# Minibinder variants against a gammaproteobacterial aminopeptidase

The target is an aminopeptidase from Gammaproteobacteria, possibly a single domain of it.

Target sequence: MKKDKKKVIGETLSDARIQELLTLQPPAGENRAFHILTRAYRTLREDDFSRFMVFYTEAELDLNPCNRSGHYFVDVIARHQHSEPYLRALQAAGHH

Starting binder: NLIDKLLSKAVKEYVYRFVENKDLNEPISLILSKQEKKLDEILDELVDDVIIFLGLIVPSISEIKLSKKSRKKQKKLLRKEIEKYAKKQ

This is the structural model for those sequences.
Amino acid sequence: MKKDKKKVIGETLSDARIQELLTLQPPAGENRAFHILTRAYRTLREDDFSRFMVFYTEAELDLNPCNRSGHYFVDVIARHQHSEPYLRALQAAGHH
Amino acid sequence: NLIDKLLSKAVKEYVYRFVENKDLNEPISLILSKQEKKLDEILDELVDDVIIFLGLIVPSISEIKLSKKSRKKQKKLLRKEIEKYAKKQ
């Protein structure tokens, strides 16, 4: 029975695991929202990132935070080759 | 030990996924320009990413604090894995 592959595909990370990312604490001087978004972006697949953005928005965190160097999150990841689905998820979160 | 072995396997898987889905240009650029202090800071962040990545599957891992020795070992492995990818390009 091929149950395990279907379970992995149809049962993405639990909401609780994704919500744990909201509890991350930044290094001193770093914007917390920027830190949380960066960690989510680096560790989650596109579909899990979209689910994460729902919880992120419910927590009322900044949708385009700025790092301590003055760079906005959206601008930082926009130059990455595979960032388009993540940018779409951020944009969608902003329209709701 | 067992935690180190698990983290080392996670490092290899994370670099593979990070390469496939994210731009590695910053750490590769820092390696090539020999900006060792800034590279060391980025590698520290990537170790934390690996811990978070593994903790999404095994929740107890996200709460583990690595010794300085263990963290240094994982940073060296991360650098090595990133360099292997850069060579394949």

All structures and outcomes here are computed, and none has been confirmed by experiment.

## L46Y and D49Q

The starting binder has no reliable placement on the target. What do L46Y and D49Q, both in its helix 3, do?

Prediction: The mutant ranks worse, and the start remains the incumbent. Its placement is also uncertain, so contacts cannot explain the result.

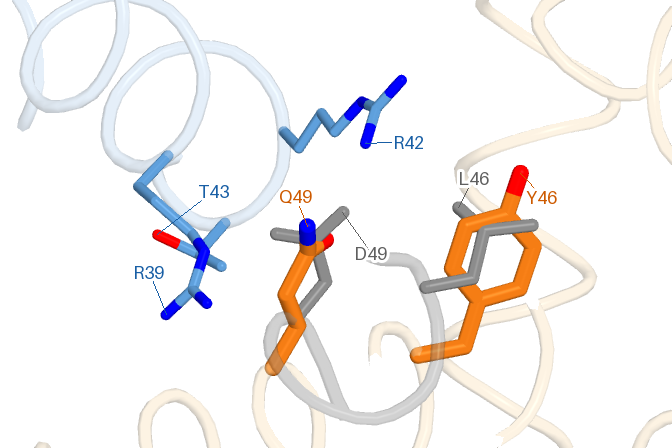
L46Y and D49Q near target R39, R42 and T43, with old side chains gray, new ones orange and target residues blue. Each close-up shows one of several predicted models, with close polar atoms joined by dashes; the description keeps to bonds found in a majority of the models.

## D49P and F53A

With no dependable contacts to go on, how does helix 3 take D49P and F53A?

Prediction: A weaker binder is expected, again without a reliable placement. Proline may disturb the helix and alanine removes hydrophobic surface, but neither mutation is tested alone.

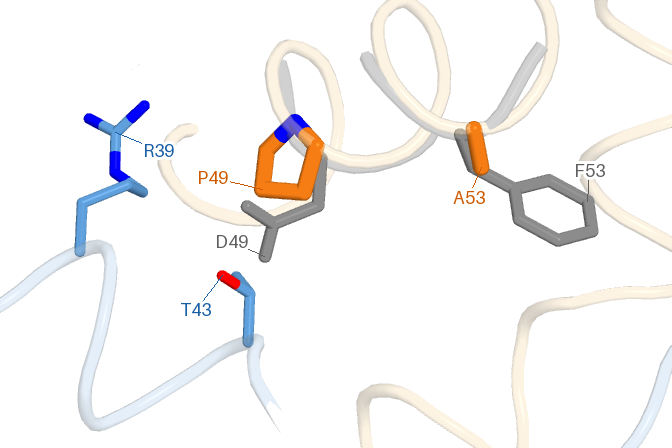
D49P and F53A near target R39 and T43, with the old binder laid onto the new pose.

## R17F and E45N

What if the starting binder loses two charges, through R17F in helix 1 and E45N in helix 3?

Prediction: This mutant ranks better and becomes the incumbent. It has a defined interface, where F17 rests against target T43, L44 and R45, and N45 hydrogen-bonds to target R39. A ring plausibly suits the surroundings of target R45 better than another positive charge, though either mutation could account for the gain.

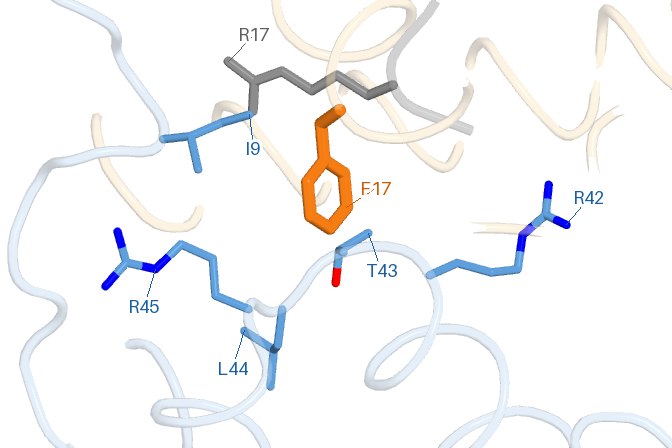
R17F with target I9, R42, T43, L44 and R45.

## Y16E

Binder Y16, in helix 1, makes no consistent contact with the target. Does Y16E matter?

Prediction: The mutant is expected to be a stronger binder, and E16 is carried forward. It has no steady partner either, but binder F53 now meets target T43. Added negative charge may complement the target's lysine-rich N-terminus.

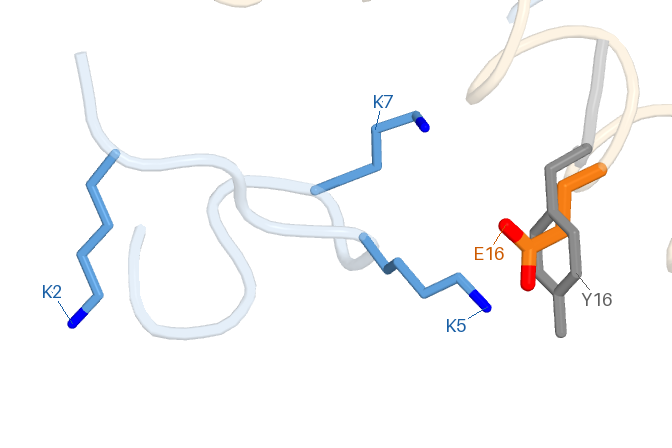
Y16E with target K2, K5 and K7.

## L6W

Binder L6, early in helix 1, also lacks a lasting contact. How does L6W fare?

Prediction: It ranks worse, so L6 stays. W6 finds no stable partner, although binder E13 gains packing and a backbone hydrogen bond at target V8, and binder F17 reaches target I9. These additions do not explain the decline.

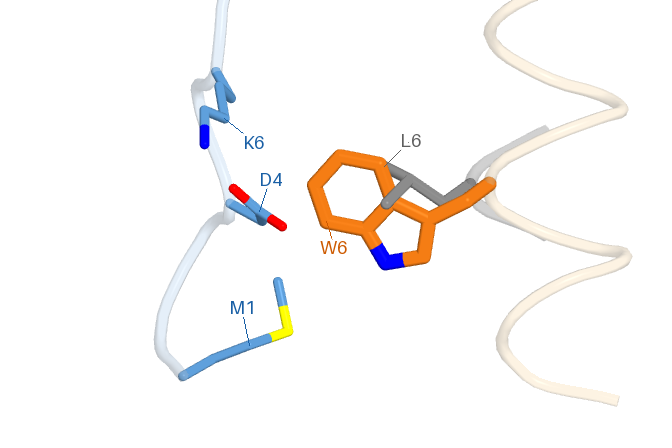
L6W with target M1, D4 and K6.

## K9Q

In the incumbent's helix 1, K9 has no regular target partner. What comes of K9Q?

Prediction: The ranking is about the same, and K9 is retained. Q9 grazes target K6, and binder E13 again engages target V8, with no evident net benefit.

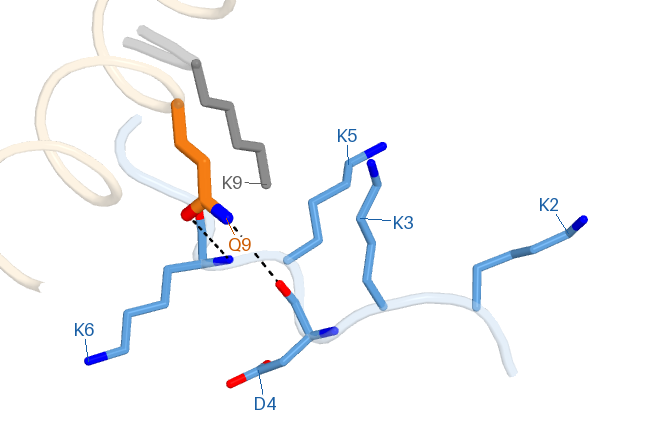
K9Q with target K2, K3, D4, K5 and K6.

## E20D

Binder E20, in helix 1, only brushes target H82. What happens when E20D shortens it?

Prediction: Expected binding is essentially unchanged, and the incumbent stands. D20 keeps the charge but has no persistent contact, suggesting that the light touch contributes little.

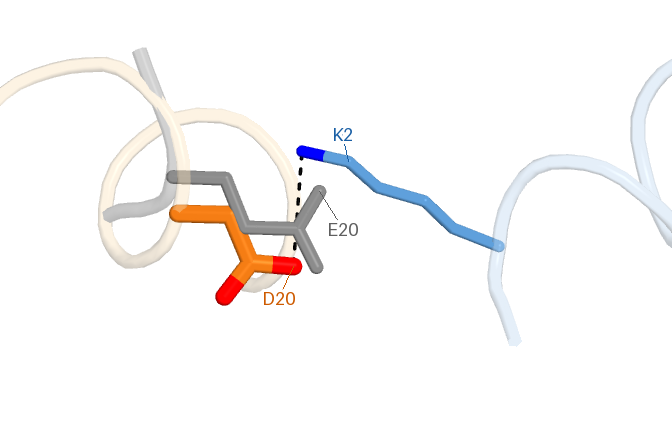
E20D with target K2.

## L46M

From helix 3, binder L46 makes glancing contact with target R42. How does L46M compare?

Prediction: The mutant ranks better and takes over as incumbent. M46 still only skims target R42, while binder F17 now packs against that arginine and binder E13 engages target V8. Flexible methionine may let the helices settle differently. The V8 contacts alone are an unlikely cause, since they also appear with L6W and K9Q.

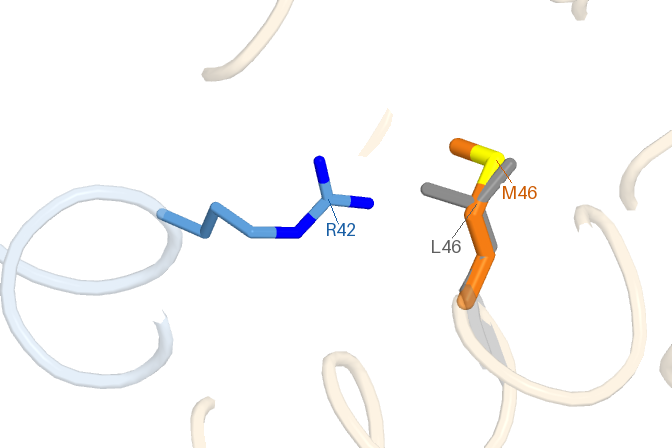
L46M with target R42.

## E13W and I57R

Binder E13, in helix 1, lies against target V8 and I9 and hydrogen-bonds to their backbone. Binder I57, in helix 3, also touches V8. What follows from E13W with I57R?

Prediction: A stronger binder is expected, and both mutations are kept. W13 covers target D4, K5, V8 and I9. R57 runs along target V8, I9 and L13 and hydrogen-bonds to the backbone of target T43. Binder E16 gains a salt bridge to target K5, and binder K22 pairs backbone to backbone with target H82. The larger side chains probably bury this hydrophobic patch more fully, though their shares are not separated here.

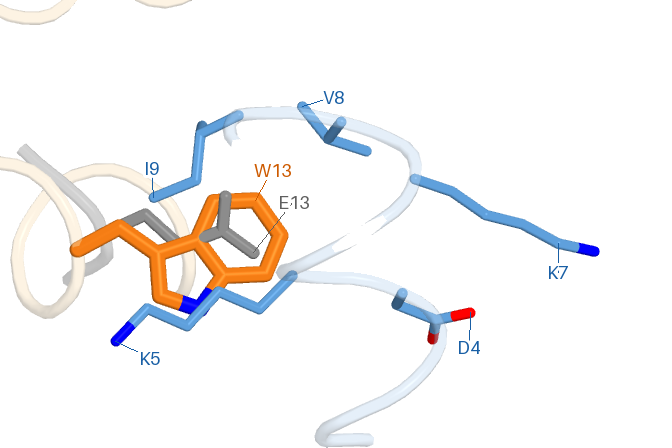
E13W with target D4, K5, K7, V8 and I9.

## K9R and L56G

Binder K9 now forms a salt bridge with target D4, while L56, in helix 3, sits against target L13 and L21. What is the effect of K9R with L56G?

Prediction: The mutant ranks far worse and is set aside. R9 holds no steady contact, and G56 scarcely reaches target L13 and R17. Binder D49 gains packing on target T43, but binder F17, K22 and D23 lose contacts. Lost leucine packing, a helix loosened by glycine and the broken salt bridge could all contribute.

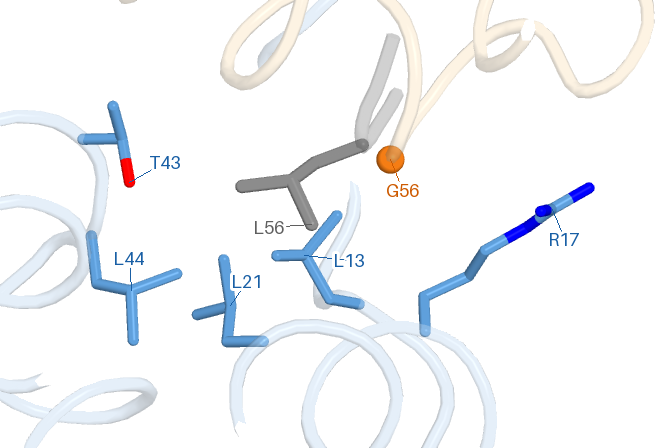
L56G with target L13, R17, L21, T43 and L44.

## W13E and D23F

Binder W13 covers target D4, K5, V8 and I9. In a binder loop, D23 touches target H80 and Q81, hydrogen-bonding to the latter's backbone. Where do W13E and D23F leave the design?

Prediction: It is expected to be a weaker binder, so neither is adopted. E13 meets only target K7, and F23 shifts to target Y41 and R42. Binder E16 trades target K5 for K7, while the links from binder K9 to target D4 and binder K22 to target H82 disappear. Either mutation may have unsettled the fit.

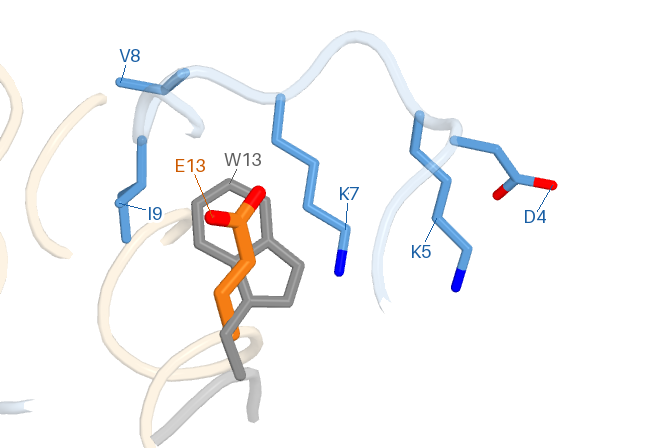
W13E with target D4, K5, K7, V8 and I9.

## R57L

Binder R57 lies along target V8, I9 and L13 and bonds to the backbone of target T43. What does R57L alone do?

Prediction: It ranks far worse than the incumbent. L57 keeps target V8 and I9 but misses L13 and the hydrogen bond. Binder K9 loses its salt bridge, and W13 loses target D4 and K5. Arginine's reach and polar tip seem to help seat helix 1 as well.

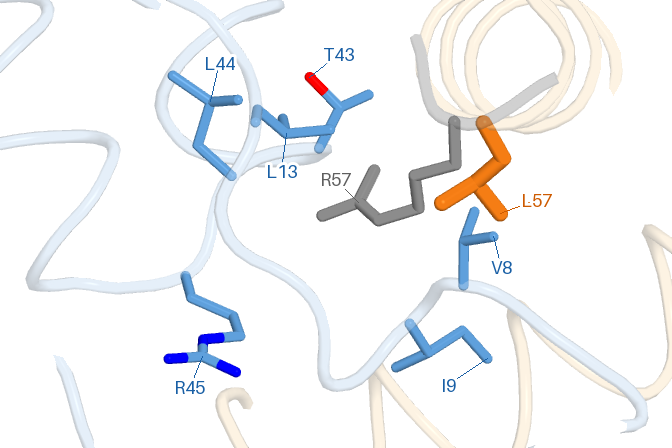
R57L with target V8, I9, L13, T43, L44 and R45.

## I52K

In helix 3, binder I52 nestles against target R39 and T43. How is I52K received?

Prediction: Weaker binding is expected, and I52 remains. K52 touches the same residues, but contacts vanish between binder N45 and target R39, binder K9 and target D4, and binder R57 and target L13. A positive charge beside target R39 is probably unfavorable.

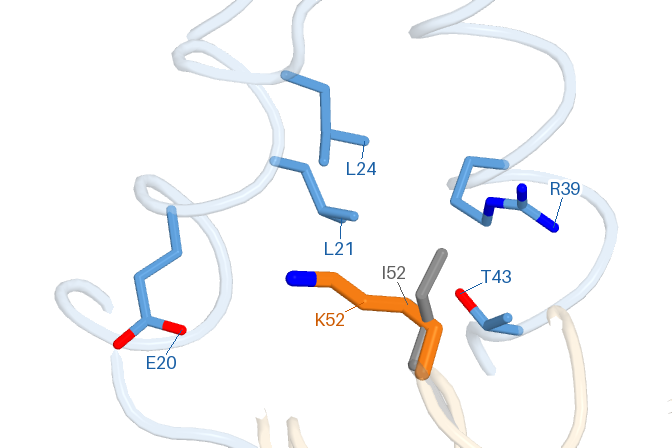
I52K with target E20, L21, L24, R39 and T43.

## R57A

The incumbent's R57 spans target V8, I9, L13 and the T43 backbone. What if R57A trims it to a methyl group?

Prediction: The result is expected to be a far weaker binder. A57 reaches only target I9, and binder K9 and W13 lose the same contacts as with leucine. Alanine presumably supplies too little surface, and its side chain cannot hydrogen-bond.

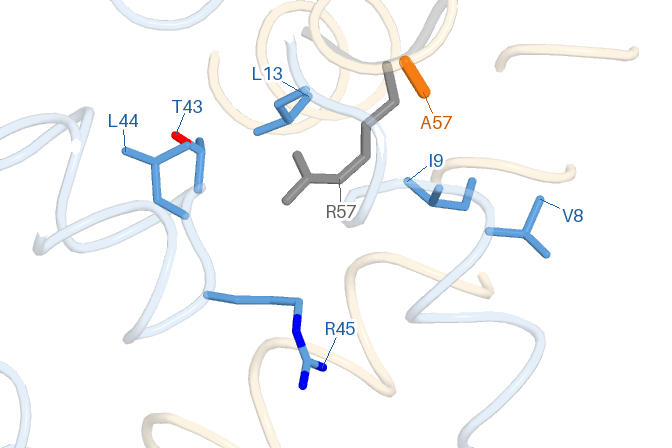
R57A with target V8, I9, L13, T43, L44 and R45.

## R57M

R57M offers a long, flexible, uncharged side chain to the same target patch. How does it rank?

Prediction: Far worse, leaving R57 in place. M57 merely grazes target V8 and I9, and the losses at binder K9 and W13 recur. Flexibility and nonpolar length appear insufficient without arginine's charged, hydrogen-bonding end.

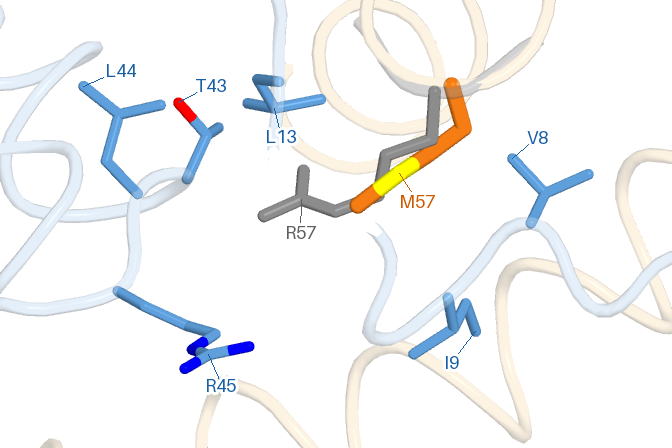
R57M with target V8, I9, L13, T43, L44 and R45.

## E16K and R57I

Binder E16 pairs with target K5, and R57 links target V8, I9 and L13 to T43. What happens when E16K reverses a charge and R57I restores the starting residue?

Prediction: The mutant ranks worse, and the incumbent holds. Neither new residue keeps a stable contact, and binder K9 and W13 again lose partners. Repulsion from target K5 and the missing arginine bond are both plausible causes. The contacts do not explain why the drop is milder than for the single mutations at position 57.

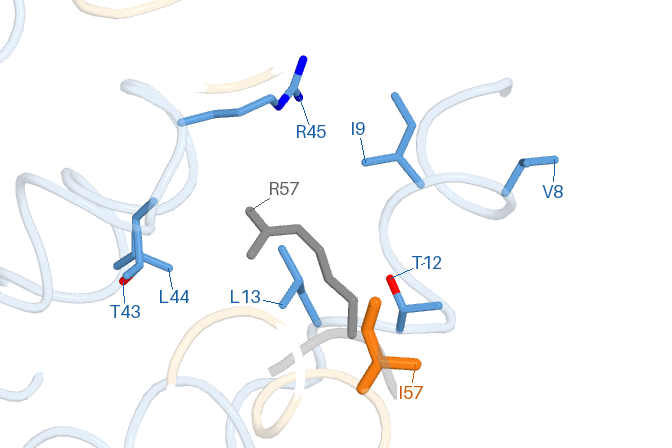
R57I with target V8, I9, T12, L13, T43, L44 and R45.

## Y14Q and E20Q

In helix 1, binder Y14 hydrogen-bonds to the backbone of target R42, and E20 brushes target H82. What do Y14Q and E20Q bring?

Prediction: This mutant is expected to be a weaker binder and is not kept. Both glutamines preserve those contacts, yet binder K22 loses its backbone bond to target H82, and binder D23 its packing on target Q81. The tyrosine ring or the glutamate charge may help position the binder's loop.

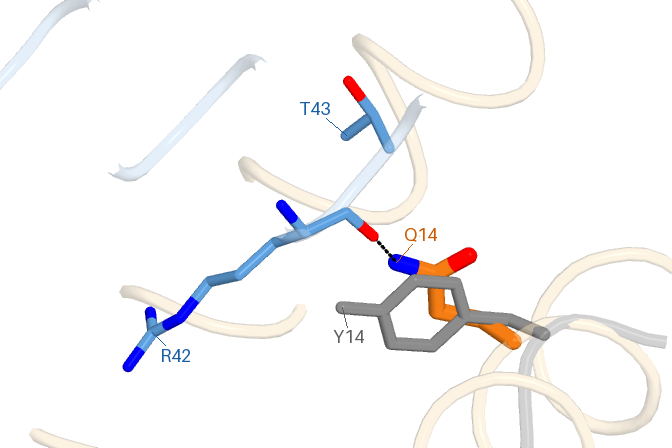
Y14Q with target R42 and T43.

## E13W, Y16E, R17F, E45N, L46M and I57R together

The best design overall carries these six mutations. It ranks far better than the start, and its interface is predicted with confidence.

Final binder: NLIDKLLSKAVKWYVEFFVENKDLNEPISLILSKQEKKLDEILDNMVDDVIIFLGLRVPSISEIKLSKKSRKKQKKLLRKEIEKYAKKQ

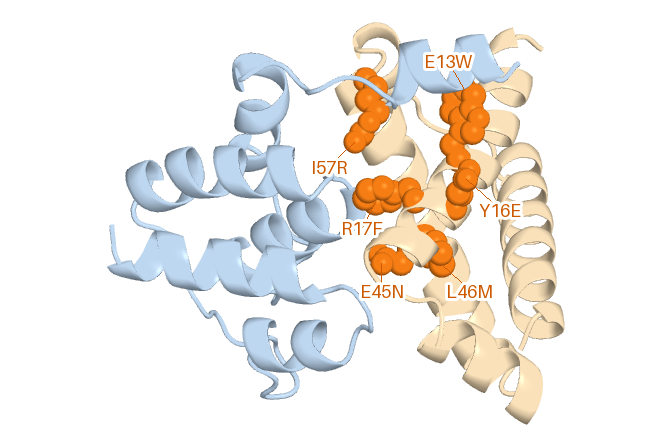
The whole final complex, with the target pale blue, the binder pale orange and side chains that differ from the start as orange spheres.

## What does this target want from a binder?

The predictions favor large side chains over the target's hydrophobic V8, I9, L13 and L21, supplied by binder W13, F53, L56 and R57. Arginine at 57 has the clearest support: it combines packing with a hydrogen bond to the backbone of target T43, and leucine, alanine and methionine all rank far worse.

Around target R39 to R45, the favored binder offers aromatic Y14, F17 and F18, nonpolar I52, a hydrogen bond from N45, and acidic D49 bridging target R39 and R42. Methionine is preferred to leucine at binder position 46 despite little direct contact. Binder K9 and E16 complement the charges of target D4 and K5, while binder loop residues K22 and D23 hold the target's H80 to H82 stretch. Several of these roles rest only on paired mutations or modelled contacts.

The predictions argue against replacing binder R57 with a nonpolar residue, placing lysine at 52, or adding tryptophan at 6. Paired mutants also suggest, less firmly, avoiding proline or glycine in helix 3, a positive charge at binder position 16, and the loss of the rings at 13, 14 and 53.